Client: A lone histidine sits among the alanines, leucines and arginines of a mostly helical site on my target, a sulphate transporter/antisigma-factor antagonist from Modestobacter. What does a nanobody need there?

The target sequence is: MAVTCPVGPGGRPTGAEPVPRLLTDPVDASGPRTSQVTVGRQLVAGRAAEIHSVVDEALRTDPAVLRLRLHEVELFDAAGVGLLLRLQAQARRQGTDLVCSGPPRRLVAVLHRTGAVHLLTVVA

The starting nanobody is: QVQLQESGGGLVQAGGSLRLSCVASGRFSPDELNVWFRQAPGKERKFVAAIFGAMTLDAESVKGRFTISRDNAKNTVHLQMNSLKPEDTAVYYCHSFTFNGLGDYWGKGTQVTVSS

A model of the two together, with the target as the first chain:
């Protein structure tokens, strides 16, 4: 008997936290070629490299549109907002339209306060 | 701490041009967002133009007439304002936000008055 269970109440492993990930299933073939990335819970400095890596993968197929899904974001900081602008610049350089979808209201407010909203495409 | 100083405002006739400058006391960072806002008396502050790296965007009301640019060697952001109209009359504010170090800096503003 050598193993204590690391699982908290309810038995669910802690590895279920939403992480940055590429959507692997085709969504709809009727529109422009679209890649989708879900950012996960944290849009922060500590996650920037991981998020960037997933976006690089999504951009490798040269999509017409990259949808960056922000609906799972619960934590963000100024570096995370700056990352959105850098990803926009990257997508623009290869002719891909970046669309930020579903940001929480607090993130929308910061995008307006900083002026970053004007350099991004933000949808519900 | 970064301080911003606007200059280049003044009185100009409709159809004329002005070039606003915003000089920073420190060097702009590579991932710095620079924005021009304007505020007419009794009105809300409104977005005019933004620059981040090579990306720029102008408000629809000034598109084709105003151009934002940045000279990193001189730590200066410019707003070239052409074909000025009386409705462009406002105090113009330079804003800088750095995403590395959480800086949020405002200039004191420069008055632009466009007479008909």
């Amino acid at each position: 008997m050598a193993v204590t269970c690391p699982v908290g109440p309810g038995g669910r492993p802690t590895g279920a936290e939403p992480v940055p990930r590429l959507l692997t299933d085709p969504v709809d073939a009727s529109g422009p070629r679209t890649s989708q990335v879900t950012v996960g819970r944290q849009l922060v400095a500590g996650r920037a490299a991981e998020i960037h890596s997933v976006v690089d993968e999504a951009l490798r197929t040269d999509p017409a549109v990259l949808r960056l899904r922000l609906h799972e974001v619960e934590l963000f900081d100024a570096a995370g907002v700056g990352l959105l602008l850098r990803l926009q610049a990257q997508a623009r350089r290869q002719g891909t339209d970046l669309v930020c979808s579903g940001p929480p209201r607090r993130l929308v407010a910061v995008l307006h306060r900083t002026g970053a909203v004007h350099l991004l495409t933000v949808v519900a | 701490q970064v301080q911003l100083q606007e200059s280049g405002g003044g009185l100009v006739q409709a159809g004329g041009s002005l070039r606003l400058s915003c000089v920073a006391s420190g060097r702009f960072s590579p991932d710095e967002l620079n924005v021009w806002f304007r505020q007419a008396p009794g009105k809300e502050r409104k977005f005019v133009a933004a620059i981040f790296g090579a990306m720029t965007l102008d408000a629809e009301s000034v598109k084709g007439r105003f151009t934002i640019s940045r000279d990193n060697a001189k730590n200066t952001v410019h707003l070239q304002m052409n074909s000025l109209k009386p409705e462009d009359t406002a105090v113009y504010y330079c804003h800088s936000f750095t995403f590395n170090g959480l800086g949020d800096y405002w200039g004191k503003g420069t008055q632009v008055t466009v007479s008909s």

Consultant: Every structure and outcome here is computed, so the verdicts reflect predictions and no affinity is measured. Numbering is sequential along each chain, with no antibody scheme.

At the start, binder D31 and D104 form salt bridges with target R86 and R113. The binder's CDR3 loop covers target A78, V81, G82, L85 and T114, while CDR2 meets the stretch from L85 to R92, plus H118 and L119. Each variant is compared with the template, meaning the best design so far.

Client: What does F99T in CDR3 do?

Consultant: Predicted binding is improved. The phenylalanine lies against target A78, V81, G82 and L85. Threonine keeps only G82 of these, but its backbone hydrogen-bonds to the backbone of target A79. Elsewhere, binder F97 gains target V81 and binder L33 loses G115. The smaller residue may let the loop settle closer to the helix. This variant becomes the template.

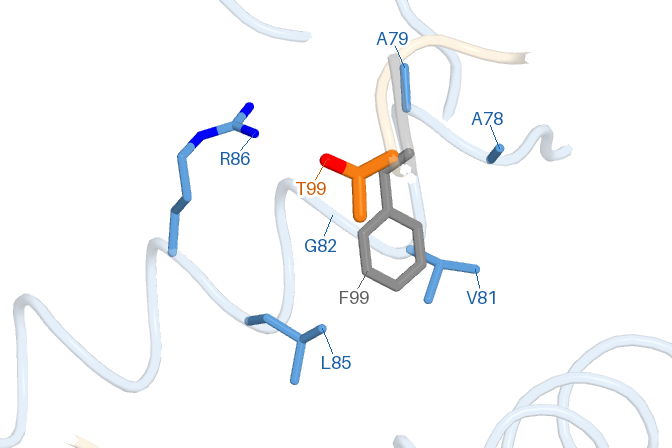
F99T, with the old side chain gray, the new one orange, and target residues including A79, G82 and L85 blue. The close-ups each come from a single predicted structure, whose polar contacts are dashed; some don't hold up in repeat predictions, and the text doesn't count them.

Client: And H95N, also in CDR3?

Consultant: It greatly reduces predicted binding. Histidine rests against target T114, whereas the asparagine variant has no reliable placement on the target. Asparagine is smaller and lacks a ring, so it plausibly cannot cover the threonine in the same way. H95 stays.

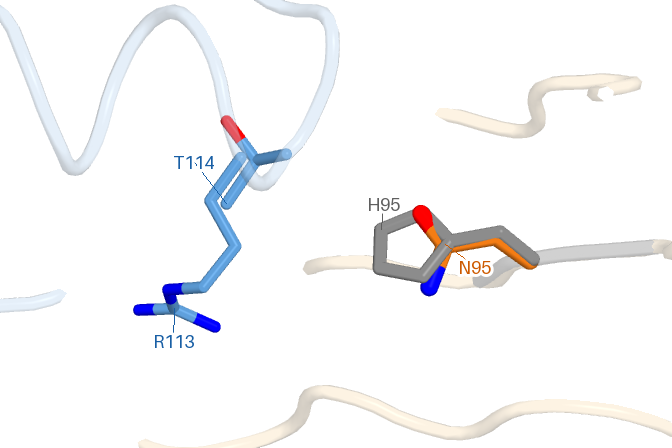
H95N laid onto the template's pose, beside target R113 and T114.

Client: How does F97L fare in the same loop?

Consultant: Predicted binding is sharply reduced. F97 spans target A78, V81 and T114, linking two stretches of the site, and with leucine the binding arrangement becomes uncertain. Hydrophobicity alone seems insufficient without the ring's reach and flat face, so the template keeps F97.

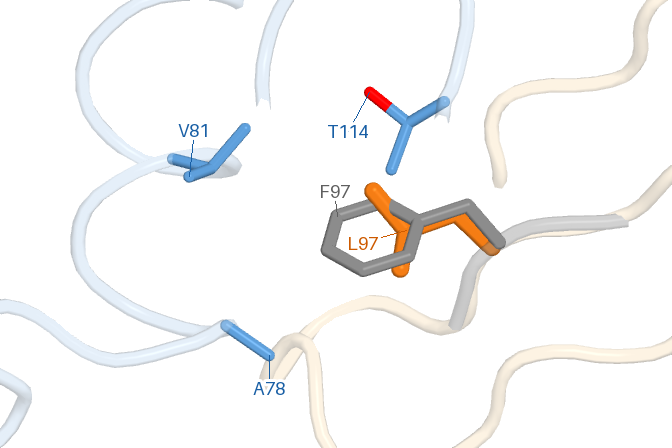
F97L overlaid on the template's pose, with target A78, V81 and T114.

Client: What about V35A in CDR1?

Consultant: Predicted binding is essentially unchanged. Valine only grazes target T114 and G115. Alanine still grazes T114, and binder F47 in the framework picks up G115. The two lost methyl groups apparently contribute little, and the substitution is not carried forward.

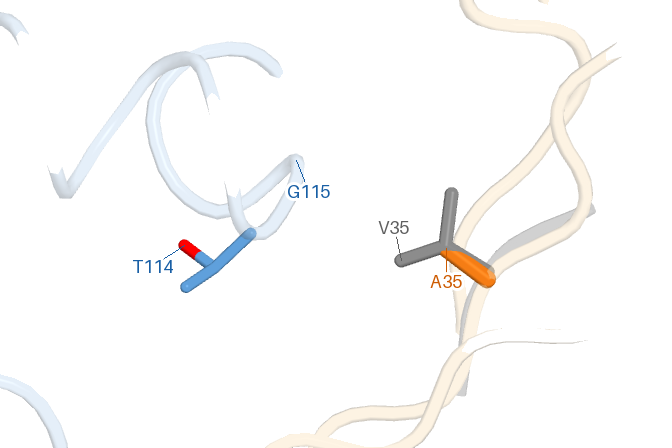
V35A beside target T114 and G115.

Client: And V35Y at that position?

Consultant: Here predicted binding is greatly reduced. Valine's light contacts give way to a complex that cannot be modelled with confidence. Since alanine is tolerated, the likely problem is too little room for tyrosine near target T114 and G115. V35 remains.

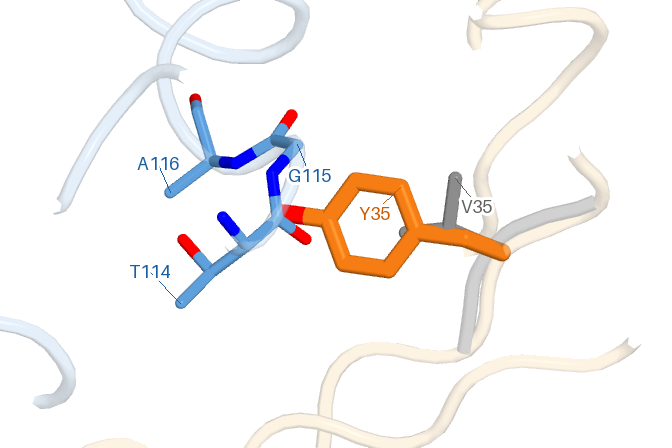
V35Y laid onto the template's pose, near target T114, G115 and A116.

Client: What happens with G101W in CDR3?

Consultant: The substitution strongly reduces predicted binding and is dropped. Glycine just brushes target A78, and the tryptophan variant finds no dependable position. Its large double ring may crowd the nearby helix or distort the binder's loop.

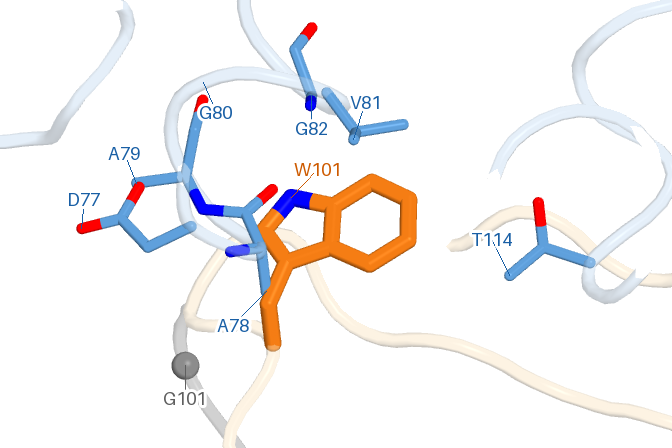
G101W on the template's pose, with target D77 through G82 and T114.

Client: How about L33V in CDR1?

Consultant: Predicted binding is reduced by a wide margin. In the template, leucine touches target L85, T114 and A116; with valine, no convincing complex emerges. Valine is shorter and branches nearer the backbone, so it probably cannot span those residues. L33 is retained.

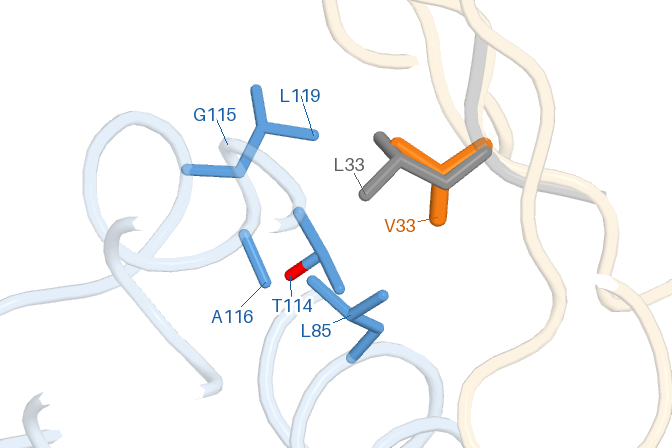
L33V on the template's pose, among target L85, T114, G115, A116 and L119.

Client: In CDR2, what does M55F give?

Consultant: Much reduced predicted binding. Methionine lies along target Q88, A89 and R92, while the phenylalanine variant cannot be placed reliably. A flexible, unbranched chain may follow this helical surface in a way that a rigid ring cannot. M55 stays.

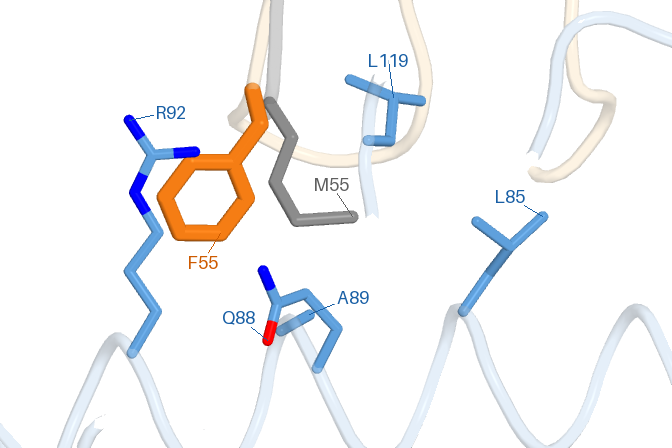
M55F overlaid on the template's pose, near target Q88, A89 and R92.

Client: Back in CDR3, what about T99A?

Consultant: Predicted binding is greatly reduced, so T99 is kept. Threonine contacts target G82 and makes the backbone bond to A79, but alanine yields no trustworthy arrangement. Alanine has the same backbone groups, so small size alone does not explain threonine's advantage over phenylalanine. Its branched, hydroxyl-bearing side chain may add packing or help shape the loop.

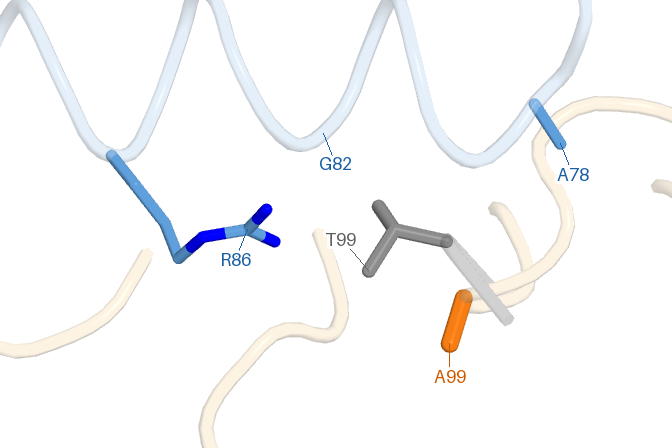
T99A on the template's pose, with target A78, G82 and R86.

Client: And M55Y in CDR2?

Consultant: This also sharply reduces predicted binding. Methionine's fit against target Q88, A89 and R92 is replaced by an uncertain placement. Both aromatic substitutions fare alike, which suggests that the ring is the obstacle, with or without a hydroxyl. The template keeps methionine.

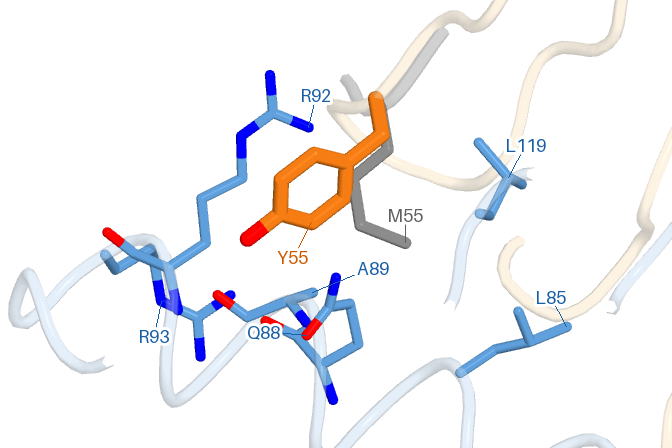
M55Y laid onto the template's pose, near target Q88, A89, R92 and R93.

Client: What does L102W do in CDR3?

Consultant: It improves predicted binding. In the template, leucine has no consistent target contact, whereas tryptophan reaches target F76, D77, A78, V81 and V110. Its broad ring plausibly covers a largely hydrophobic patch. Binder T56 also gains a backbone hydrogen bond to target R92, binder L33 trades T114 for G115, and binder L57 loses its packing against H118. W102 joins T99 in the template.

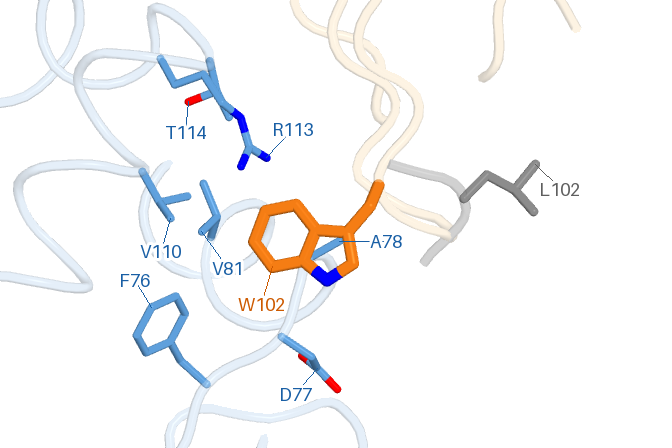
L102W with target residues including F76, D77, A78, V81 and V110.

Client: How does L57N in CDR2 compare?

Consultant: Predicted binding is improved. Leucine by now only skims target H118 and L119, while asparagine hydrogen-bonds to the backbone of H118, the site's histidine. A directed polar bond appears to be worth more here than a loosely placed hydrophobic group. N57 is carried forward.

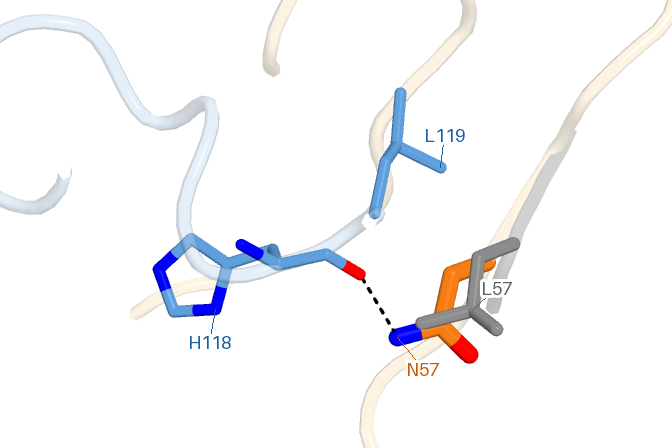
L57N beside target H118 and L119.

Client: What about G101V in CDR3?

Consultant: That leaves predicted binding about unchanged. Valine, like glycine, makes only glancing contact with target A78, and binder L33 regains target T114. The position seems to have room for a modest side chain, though not for tryptophan. The template keeps G101.

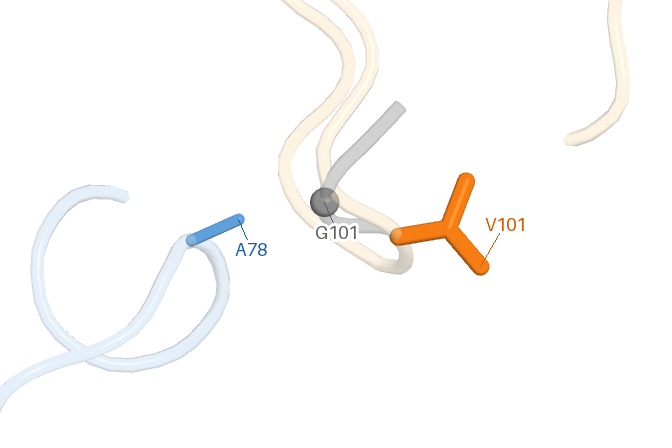
G101V next to target A78.

Client: And F52I in CDR2?

Consultant: Predicted binding is reduced. Phenylalanine lies against target L85 and R86. Isoleucine keeps L85 and adds L119 but loses R86, and binder L33 also loses L85. An aromatic face suits an arginine side chain, which may be what isoleucine lacks. F52 stays.

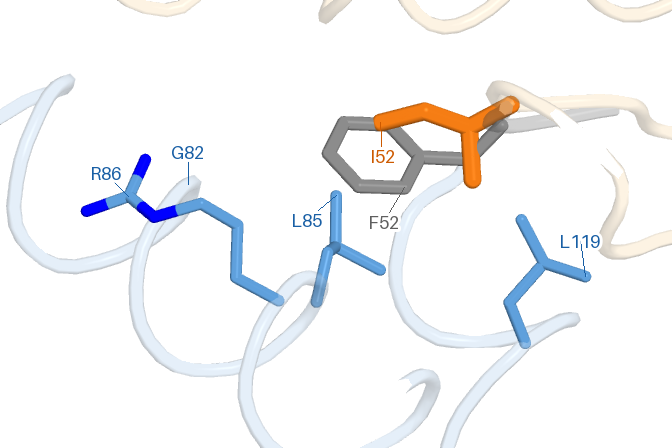
F52I with target G82, L85, R86 and L119.

Client: What does F52V do?

Consultant: It reduces predicted binding too and is set aside. Valine touches target L119 but neither of phenylalanine's partners, L85 and R86. It is probably too short to reach their helix.

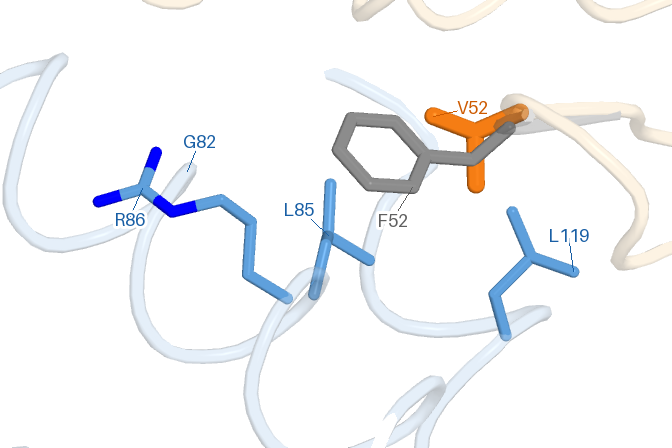
F52V among target G82, L85, R86 and L119.

Client: And F52L?

Consultant: Again predicted binding is reduced, and F52 remains. Leucine holds target L85 but not R86. Binder L33 shifts from target L85 to L119, and binder T99 loses its backbone bond to A79. All three aliphatic replacements give up the R86 contact, which points to it as part of the ring's value.

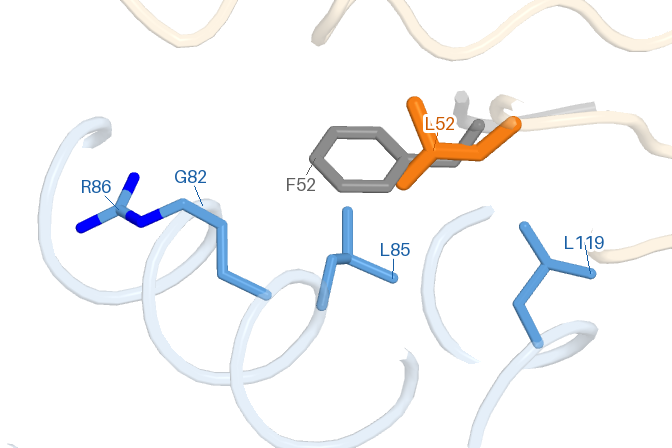
F52L near target G82, L85, R86 and L119.

Client: How does V35A in CDR1 behave on the current template?

Consultant: Predicted binding is once more roughly unchanged. Alanine keeps valine's faint contact with target T114 but not G115. Binder F47 gains target G115, binder L33 swaps G115 for T114, and binder M55 loses L119. These shifts may offset one another, and V35 is retained.

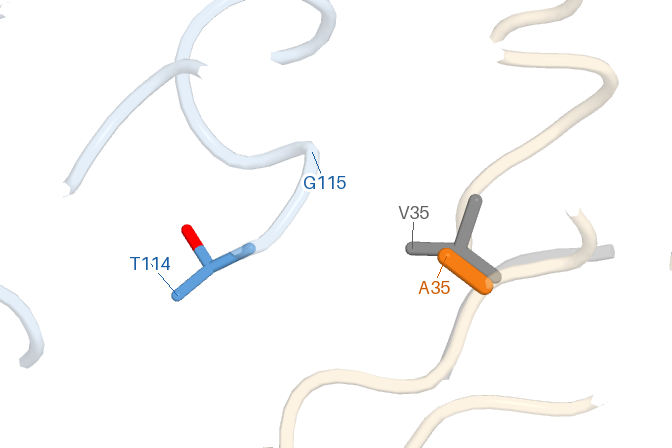
V35A with target T114 and G115.

Client: What about A50M in CDR2?

Consultant: Predicted binding is greatly reduced. Alanine sits against target L119, and methionine touches both H118 and L119, so the contacts do not explain the loss. Crowding by the longer chain is one possibility. A50 stays.

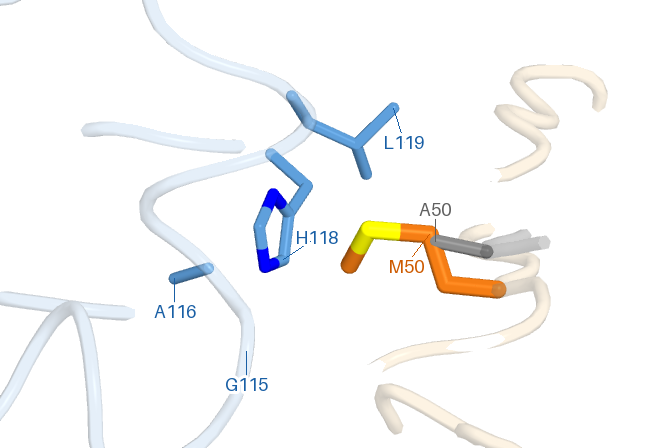
A50M beside target G115, A116, H118 and L119.

Client: Which design is best overall?

Consultant: The one carrying F99T, L102W and L57N. Its predicted binding is greatly improved over the start, and its interface is modelled with confidence. The W102 contacts seen on its introduction are not among this design's steady ones, so that ring's exact placement is less certain.

Its sequence is: QVQLQESGGGLVQAGGSLRLSCVASGRFSPDELNVWFRQAPGKERKFVAAIFGAMTNDAESVKGRFTISRDNAKNTVHLQMNSLKPEDTAVYYCHSFTTNGWGDYWGKGTQVTVSS

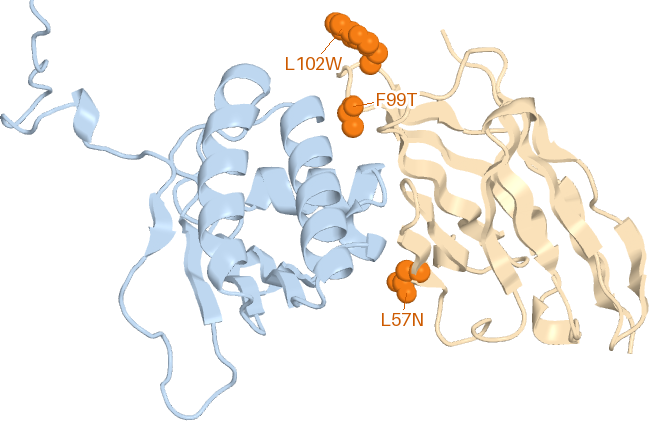
The whole final complex, with the target pale blue, the binder pale orange, and the side chains from L57N, F99T and L102W as orange spheres.

Client: So what does this target want from a binder?

Consultant: The predictions favor a closely fitted, mostly hydrophobic face. On the binder, that means leucine at 33, the rings of H95 and F97 against target T114, phenylalanine at 52 against target L85 and R86, and flexible methionine at 55 along target Q88, A89 and R92. They also favor tryptophan at 102, along with threonine at 99 and asparagine at 57, which hydrogen-bond to the target backbone at A79 and H118. Binder D31 and D104 keep their salt bridges to target R86 and R113, though no variant tests them.

The substitutions predicted to hurt add bulk where room seems scarce, as with tyrosine at binder position 35, methionine at 50, aromatics at 55 and tryptophan at 101. The predictions likewise argue against removing the rings at 52, 95 and 97, or trimming L33 to valine or T99 to alanine.